# Tuning a helical minibinder against a Tricalbin-1-related protein

The target is a Tricalbin-1-related protein from Anaeramoeba flamelloides, possibly a single domain of it: MTTQIQLEVYFHKARNLIPSDLMGKSDPYCKVLLEGKKLGTCKKKKKTLNPVWNERKSFKLKGTFEELYHKHVSINVMDWDMISRDDFIGSWKGIQLCELPPNKEVQYIDKLTKVPQGSLNISLKLVTPKEVQTKWEEKKRKKRKDLEKKKRKALSRTKKSTN

The starting design is a minibinder of 63 residues: SREEQLKQLRAVFNQLQKKFKSKIKEFKRLAREDPKNKKKYLALVRRTKRKMIRDRIIYKALT

Folding the sequences together gives this model.
Amino acid sequence: MTTQIQLEVYFHKARNLIPSDLMGKSDPYCKVLLEGKKLGTCKKKKKTLNPVWNERKSFKLKGTFEELYHKHVSINVMDWDMISRDDFIGSWKGIQLCELPPNKEVQYIDKLTKVPQGSLNISLKLVTPKEVQTKWEEKKRKKRKDLEKKKRKALSRTKKSTN
Amino acid sequence: SREEQLKQLRAVFNQLQKKFKSKIKEFKRLAREDPKNKKKYLALVRRTKRKMIRDRIIYKALT
Repeated sequence: MTTQIQLEVYFHKARNLIPSDLMGKSDPYCKVLLEGKKLGTCKKKKKTLNPVWNERKSFKLKGTFEELYHKHVSINVMDWDMISRDDFIGSWKGIQLCELPPNKEVQYIDKLTKVPQGSLNISLKLVTPKEVQTKWEEKKRKKRKDLEKKKRKALSRTKKSTN
Repeated sequence: SREEQLKQLRAVFNQLQKKFKSKIKEFKRLAREDPKNKKKYLALVRRTKRKMIRDRIIYKALT
């Protein structure tokens, strides 16, 4: 049974990143995290606050469909430094993998968090074998049905007095 | 608007100052814990302090 799941990331660009100092620039790159653990990075761009990477990378995800389904993927934009620890430029808050439709690319253009400025433009594609895609979509459908059931129950329990 | 731009500049300046203070603390710690590279870390402390001072001057000029 093929359970190989990959996360394909298209690192498009970022805009208006914080500088290393007020008159300086940064050497920004993206670090992709799964549950806070590094999956990999794109290549840095030198001396820019508006990097255009146009770089596509795939990362093999270890684990079964069930182990990966609710895991959280996020991206930290970092300022590369040859000598000292790389500086944090901003965070893309990310999503759970289950929010992605399998084998379809989804683009995100969002403001970076934990910082006063900056935005990130990337795309994610959860690449799965067909067997895994079917299970993934089925689990999503079941969860949506359960959620709609709970909404109906909550509405029917709501006590309303119009005055 | 000009007020929003000044708020943004202040936020960036404050975050950079906070970052520089944190880096200074870290470099001083590394100088103690890794004496083989002490001279390098103390040079980084001095460089970071100069960046902090320069940014204060630039911020004052921009506001």

The site is mostly loops. The target's stretch from Ile18 to Met23 sets an acid, Asp21, beside the hydrophobic Leu22. Its stretch from Asp81 to Phe88 is rich in polar groups and runs into a strand, while its Lys114 to Gln117 loop presents Pro116. The binder's first helix reaches all three, and its second lies against target Asp21, Leu22 and Met23.

All structures and binding effects here are computed, not measured. Each round applies one or more substitutions to the current lead and is judged against it.

## Round 1

Tyrosine goes in place of Phe27, which rests on target Ser84 from the first helix, and glycine in place of Ala43, a second-helix residue with no lasting target contact. Predicted binding is essentially unchanged, and the starting design remains the current lead.

Tyr27 adds a hydrogen bond to target Ser84, but binder Glu26 loses its salt bridge to target Arg85. The two effects may offset each other.

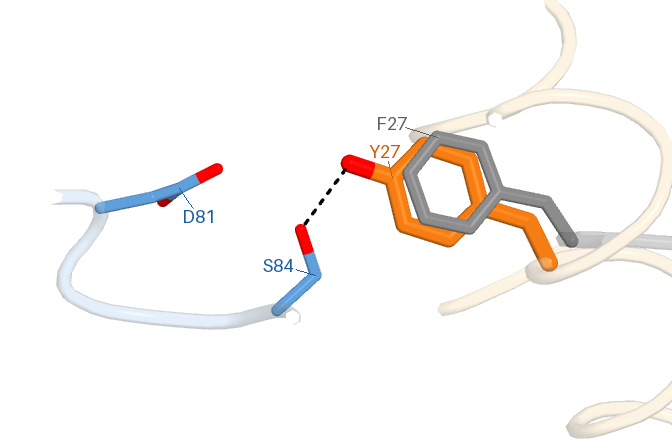
Tyrosine in place of Phe27 near target Asp81 and Ser84, with the old side chain gray, the new one orange and target residues blue. Only one of the repeated predictions is pictured each time, with dashes for its possible hydrogen bonds; a bond that most other predictions lack is treated as absent in the text.

## Round 2

This round puts arginine in place of Lys51, which only grazes target Asp21 from the second helix. Predicted binding is stronger, and the substitution is kept.

Arg51 forms a salt bridge with target Asp21 and a hydrogen bond with target Ser20. Its longer reach and broad guanidinium group probably suit this loop. Nearby, binder Leu9 and Arg54 gain contacts with target Leu22.

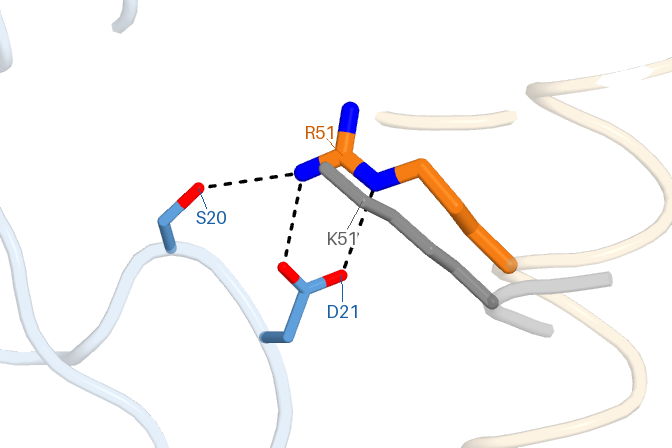
Arginine in place of Lys51, with target Ser20 and Asp21.

## Round 3

Histidine goes in place of Lys19 on the first helix. The lysine lies along target Asp87, pairs with its charge and hydrogen-bonds to the backbone of target Ser20. The substitution is predicted to destabilize the complex severely and is dropped.

His19 leans on target Phe88 and keeps neither polar interaction, while binder Arg51 and Arg54 each lose a hydrogen bond. In this setting, a shorter, mostly neutral side chain seems unable to stand in for lysine.

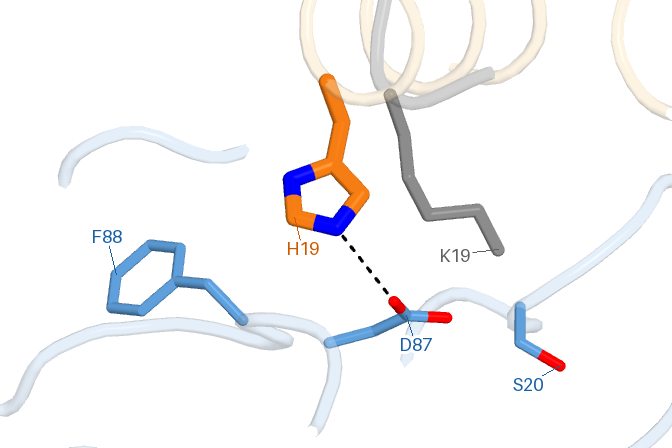
Histidine in place of Lys19, with target Ser20, Asp87 and Phe88.

## Round 4

The first helix takes asparagine in place of both Gln8 and Leu16, and glutamine in place of Glu26. Gln8 hydrogen-bonds to the backbone of target Pro116, Leu16 nestles against target Pro19, Asp21 and Leu22, and Glu26 touches target Arg85. Predicted binding is far weaker, so none is kept.

The binder can no longer be placed reliably on the target. A polar amide in Leu16's snug position is a plausible culprit, but this round cannot separate the three substitutions.

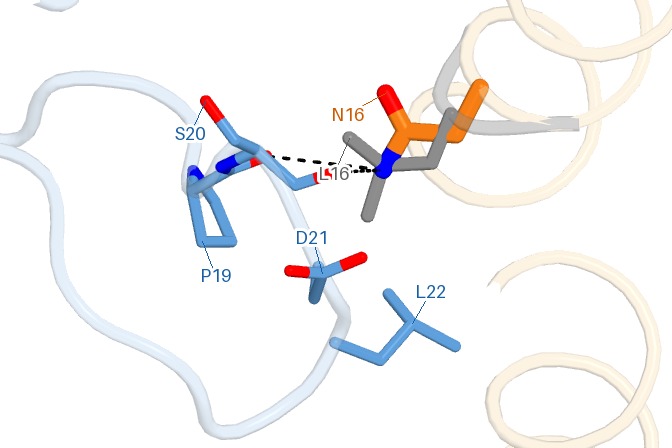
Asparagine in place of Leu16, with target Pro19, Ser20, Asp21 and Leu22.

## Round 5

Here the first helix receives leucine in place of Ala11, tryptophan in place of Gln15 and leucine in place of Phe20. Ala11 sits on target Pro116, Gln15 skims target Ile18 and Lys114 to Pro116, and Phe20 brushes target Ser20 and Asp21. The set is predicted to be harmless but no help, and the current lead stands.

Trp15 covers target Ile18, Val115 and Pro116 and hydrogen-bonds to the backbone of target Lys114. However, Leu11 hardly reaches the proline and Leu20 makes no stable contact, so gains may be balanced by losses.

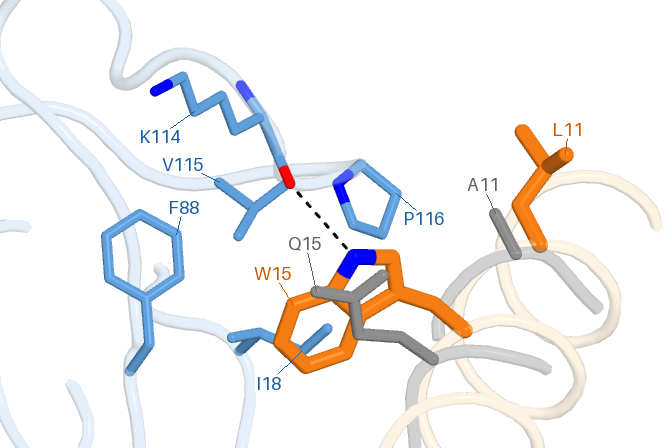
Tryptophan in place of Gln15 and leucine in place of Ala11, with target Ile18, Phe88 and Lys114 to Pro116.

## Round 6

Histidine goes in place of both Gln8, which bonds to the backbone of target Pro116, and Lys19, which links target Ser20 and Asp87. The pair is computed to be strongly unfavorable and is discarded.

His8 hydrogen-bonds to target Gln117, while His19 lies against target Asp87 and bonds to the backbone of target Phe88. As in round 3, the lysine's salt bridge disappears along with the bond from binder Arg51 to target Ser20. The new bonds apparently do not compensate here.

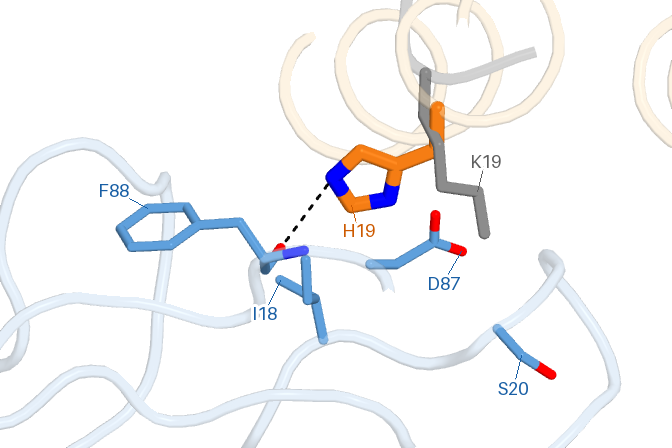
Histidine in place of Lys19, with target Ile18, Ser20, Asp87 and Phe88.

## Round 7

This round puts isoleucine in place of Gln15, aspartate in place of Glu26 and leucine in place of Tyr59. Gln15 skims target Ile18 and the Pro116 loop, Glu26 touches target Arg85, and Tyr59 grazes target Leu22 from the second helix. Predicted binding is improved, and all three carry forward.

Ile15 settles onto target Pro116, Asp26 forms a salt bridge with target Arg85, and Leu59 stays marginal. Both hydrophobic cover for the proline ring and a better-placed charge could contribute, though neither is tested alone.

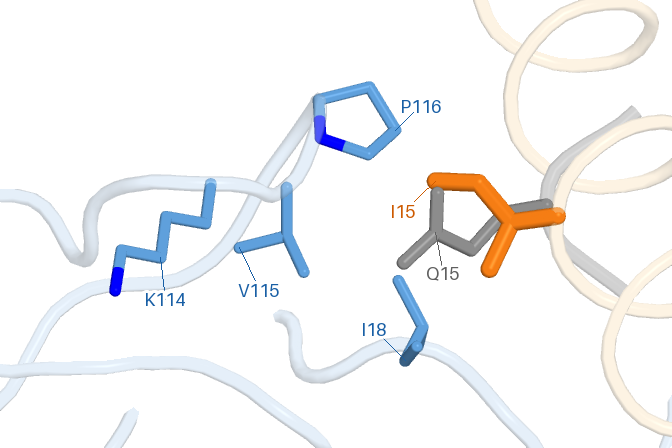
Isoleucine in place of Gln15, with target Ile18, Lys114, Val115 and Pro116.

## Round 8

Threonine goes in place of Gln8 and histidine in place of Lys19. The old residues still hold the target's Pro116 backbone and its Ser20 and Asp87, respectively. The pair is predicted to stabilize the complex, and both join the current lead.

Thr8 only brushes target Pro116 and Gln117. His19 meets target Asp87 and the Phe88 backbone just as in round 6, so its contacts do not explain the reversal. Binder Val12 moves from target Pro19 to Ile18, and binder Phe27 gains target Ile83. Perhaps the smaller residue at position 8, or the round 7 substitutions, let the helix sit in a way that accommodates histidine.

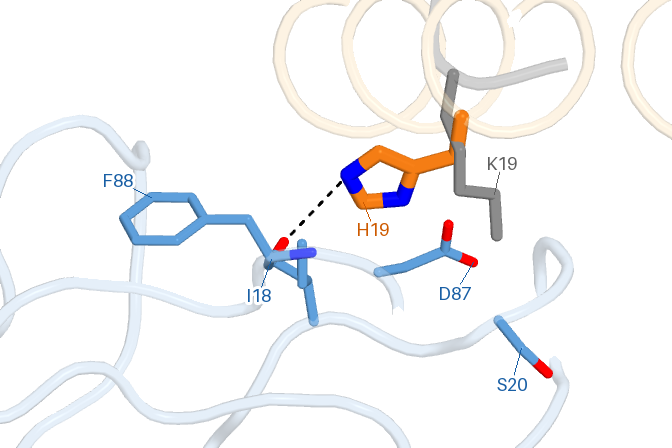
Histidine in place of Lys19, beside target Ile18, Ser20, Asp87 and Phe88.

## Round 9

The substitutions are histidine in place of Thr8, glycine in place of Ser22 and tyrosine in place of Phe27. Thr8 brushes target Pro116 and Gln117, binder Ser22 grazes target Arg85, and Phe27 rests on target Ile83 and Ser84. Predicted binding is about the same, and nothing is adopted.

His8 makes closer contact and hydrogen-bonds to target Gln117, while Tyr27 keeps the old ring's partners. Binder Arg54 loses its bond to the target Leu22 backbone, which, with glycine's cost to a helix, may cancel any gain.

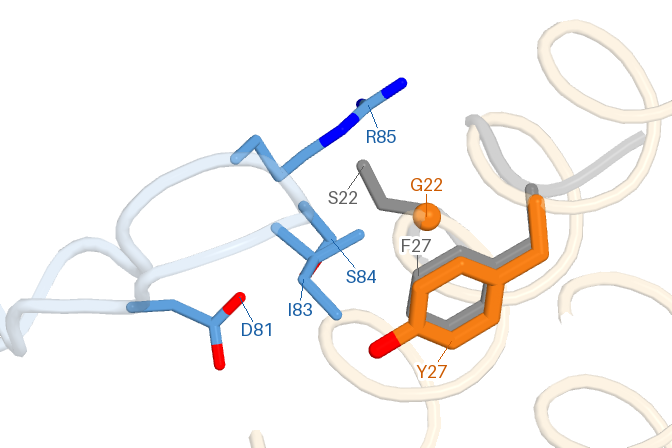
Tyrosine in place of Phe27 and glycine in place of Ser22, with target Asp81, Ile83, Ser84 and Arg85.

## Round 10

Tyrosine in place of Phe27, the ring on target Ile83 and Ser84, now comes alone. It is computed to be neutral, so phenylalanine stays.

Tyr27 touches the same residues, suggesting that the ring does the work and the hydroxyl adds little.

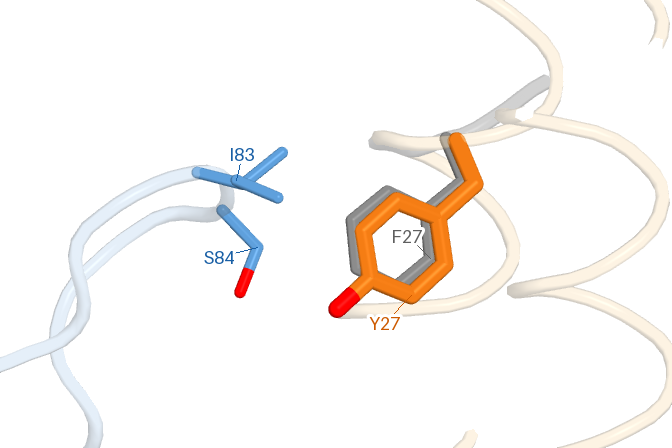
Tyrosine in place of Phe27, with target Ile83 and Ser84.

## Round 11

Histidine goes in place of Thr8, at the edge of target Pro116 and Gln117, and lysine in place of Arg51, the salt-bridge partner of target Asp21. Predicted binding is reduced, and the current lead holds.

His8 again bonds to target Gln117, but Lys51 scarcely reaches target Asp21. Given round 2, that lost pairing is the likelier cause, even though binder Arg54 picks up a salt bridge to the same acid.

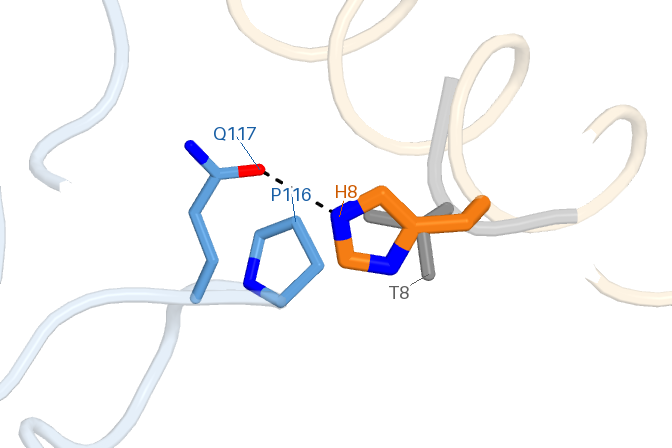
Histidine in place of Thr8, with target Pro116 and Gln117.

## Round 12

The single substitution is asparagine in place of Leu16, which fits against the target loop from Pro19 to Leu22. It is predicted to be very harmful and is rejected.

Asn16 hydrogen-bonds to the backbone of target Pro19 but gives up the leucine's packing. A polar bond seems a poor trade for that buried surface, which supports the suspicion raised in round 4.

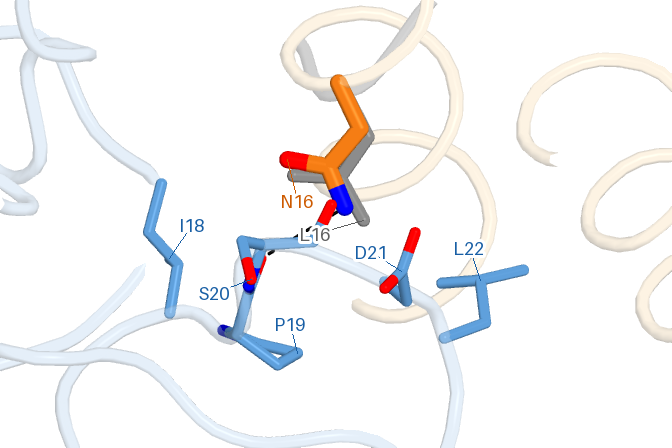
Asparagine in place of Leu16, with target Ile18 through Leu22.

## Round 13

Alanine goes in place of Gln5, early in the first helix and without a persistent target contact. Predicted binding is unchanged, and Gln5 stays.

Ala5 does not engage the target either, which probably explains the indifference.

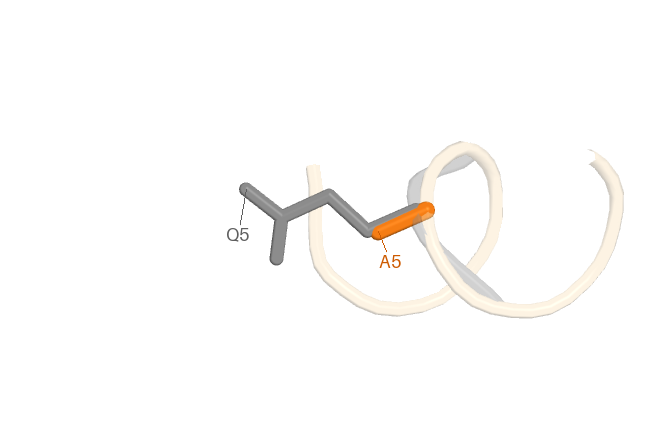
Alanine in place of Gln5, with no target residue close enough to draw.

## Round 14

On the second helix, glutamine goes in place of Leu42, which also has no regular partner on the target. The substitution is predicted to be harmless, with no gain, and is not carried forward.

Gln42 remains outside the interface. Compared with round 12, this suggests that the cost of trading leucine for an amide depends on where it sits.

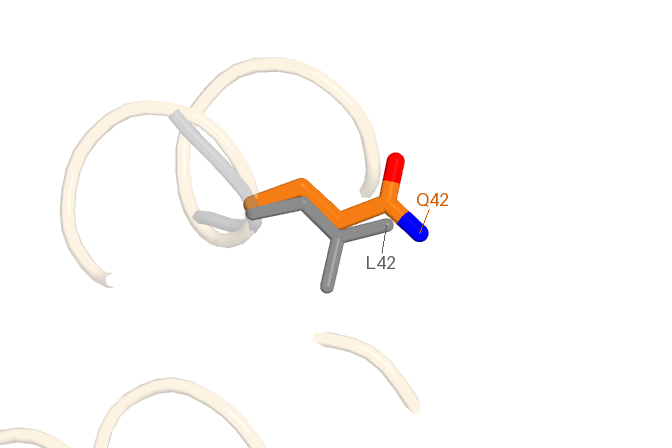
Glutamine in place of Leu42, with no target residue near enough to show.

## Round 15

This round combines aspartate in place of Asn14, off the interface on the first helix, with tyrosine in place of Phe27, which lies on target Ile83 and Ser84. The pair leaves predicted binding much as it was, and neither is kept.

Asp14 finds no partner and Tyr27 preserves the ring's contacts. Binder Asp26 regains its salt bridge with target Arg85, as in round 10, again without evident benefit.

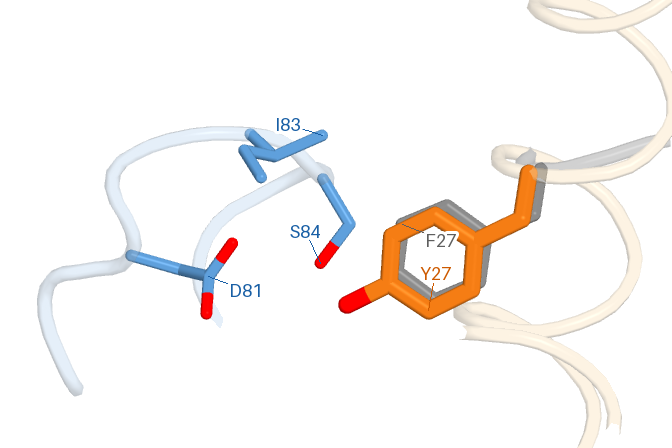
Tyrosine in place of Phe27, with target Asp81, Ile83 and Ser84.

## Round 16

Proline goes in place of Phe13, which leans on target Leu22 from within the first helix. Predicted binding is much weaker, and Phe13 is retained.

No reliable arrangement of the complex emerges. Proline removes the aromatic contact and cannot donate a helical backbone hydrogen bond, so it probably distorts the helix that carries much of the interface.

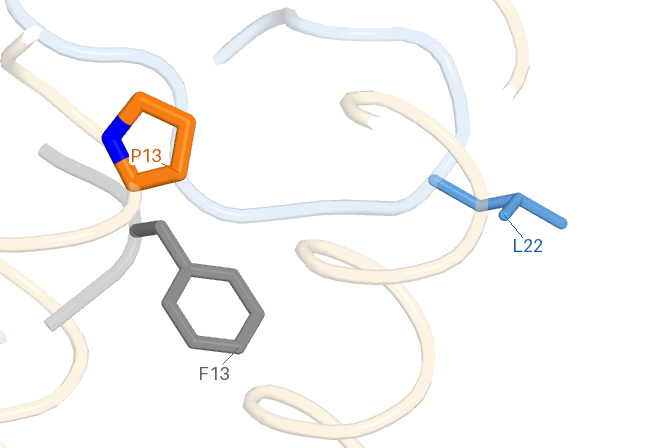
Proline in place of Phe13, with target Leu22.

## Round 17

Tyrosine goes in place of Phe27, on target Ile83 and Ser84, and lysine in place of Arg51, paired with target Asp21. The combination is computed to be roughly neutral, leaving the current lead in place.

Tyr27 keeps its usual contacts, and this time Lys51 does form the salt bridge. Read with rounds 2 and 11, this suggests that the pairing is what matters and that arginine makes it more dependably.

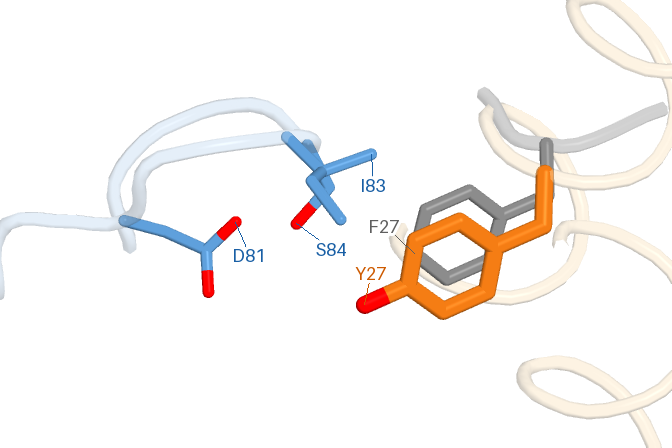
Tyrosine in place of Phe27, beside target Asp81, Ile83 and Ser84.

## The resulting design

The best design overall is the one from round 8: SREEQLKTLRAVFNILQKHFKSKIKDFKRLAREDPKNKKKYLALVRRTKRRMIRDRIILKALT

It differs from the start by Thr8, Ile15, His19, Asp26, Arg51 and Leu59. Its predicted binding is far stronger, and its interface is modelled with confidence.

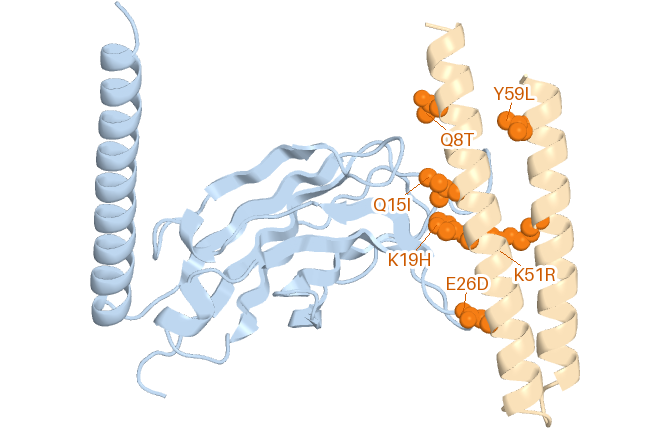
The whole final complex, with the target pale blue, the binder pale orange and the side chains that differ from the start as orange spheres.

## What this target wants from a binder

The predictions favor a hydrophobic helical face against the target's Ile18 to Leu22 stretch. Binder Leu16 is the best-supported anchor, flanked by Val12 on target Ile18 and by Phe13 and Ile58 on target Leu22. Binder Ala11 and Ile15 extend this face over target Pro116, although Ile15's benefit is never isolated.

Around that face, they favor a positive charge at binder position 51 that reaches target Asp21, preferably arginine. In the best model, binder Lys23 pairs with target Asp81 and Asp87, and binder Arg54 and Asp55 bond to the target Leu22 backbone, though none of these is varied. Binder Asp26 meets the backbone of target Arg85, and either phenylalanine or tyrosine at position 27 covers target Ile83 and Ser84. Position 19, facing target Asp87, depends on context: histidine is favored only in the company of Thr8 and the round 7 substitutions.

The predictions argue against a small polar residue at position 16, proline within the first helix, and losing the salt bridge from position 51. They show little to gain from substitutions outside the interface, and an added hydrogen bond is no guarantee of stronger predicted binding, least of all when it costs hydrophobic packing.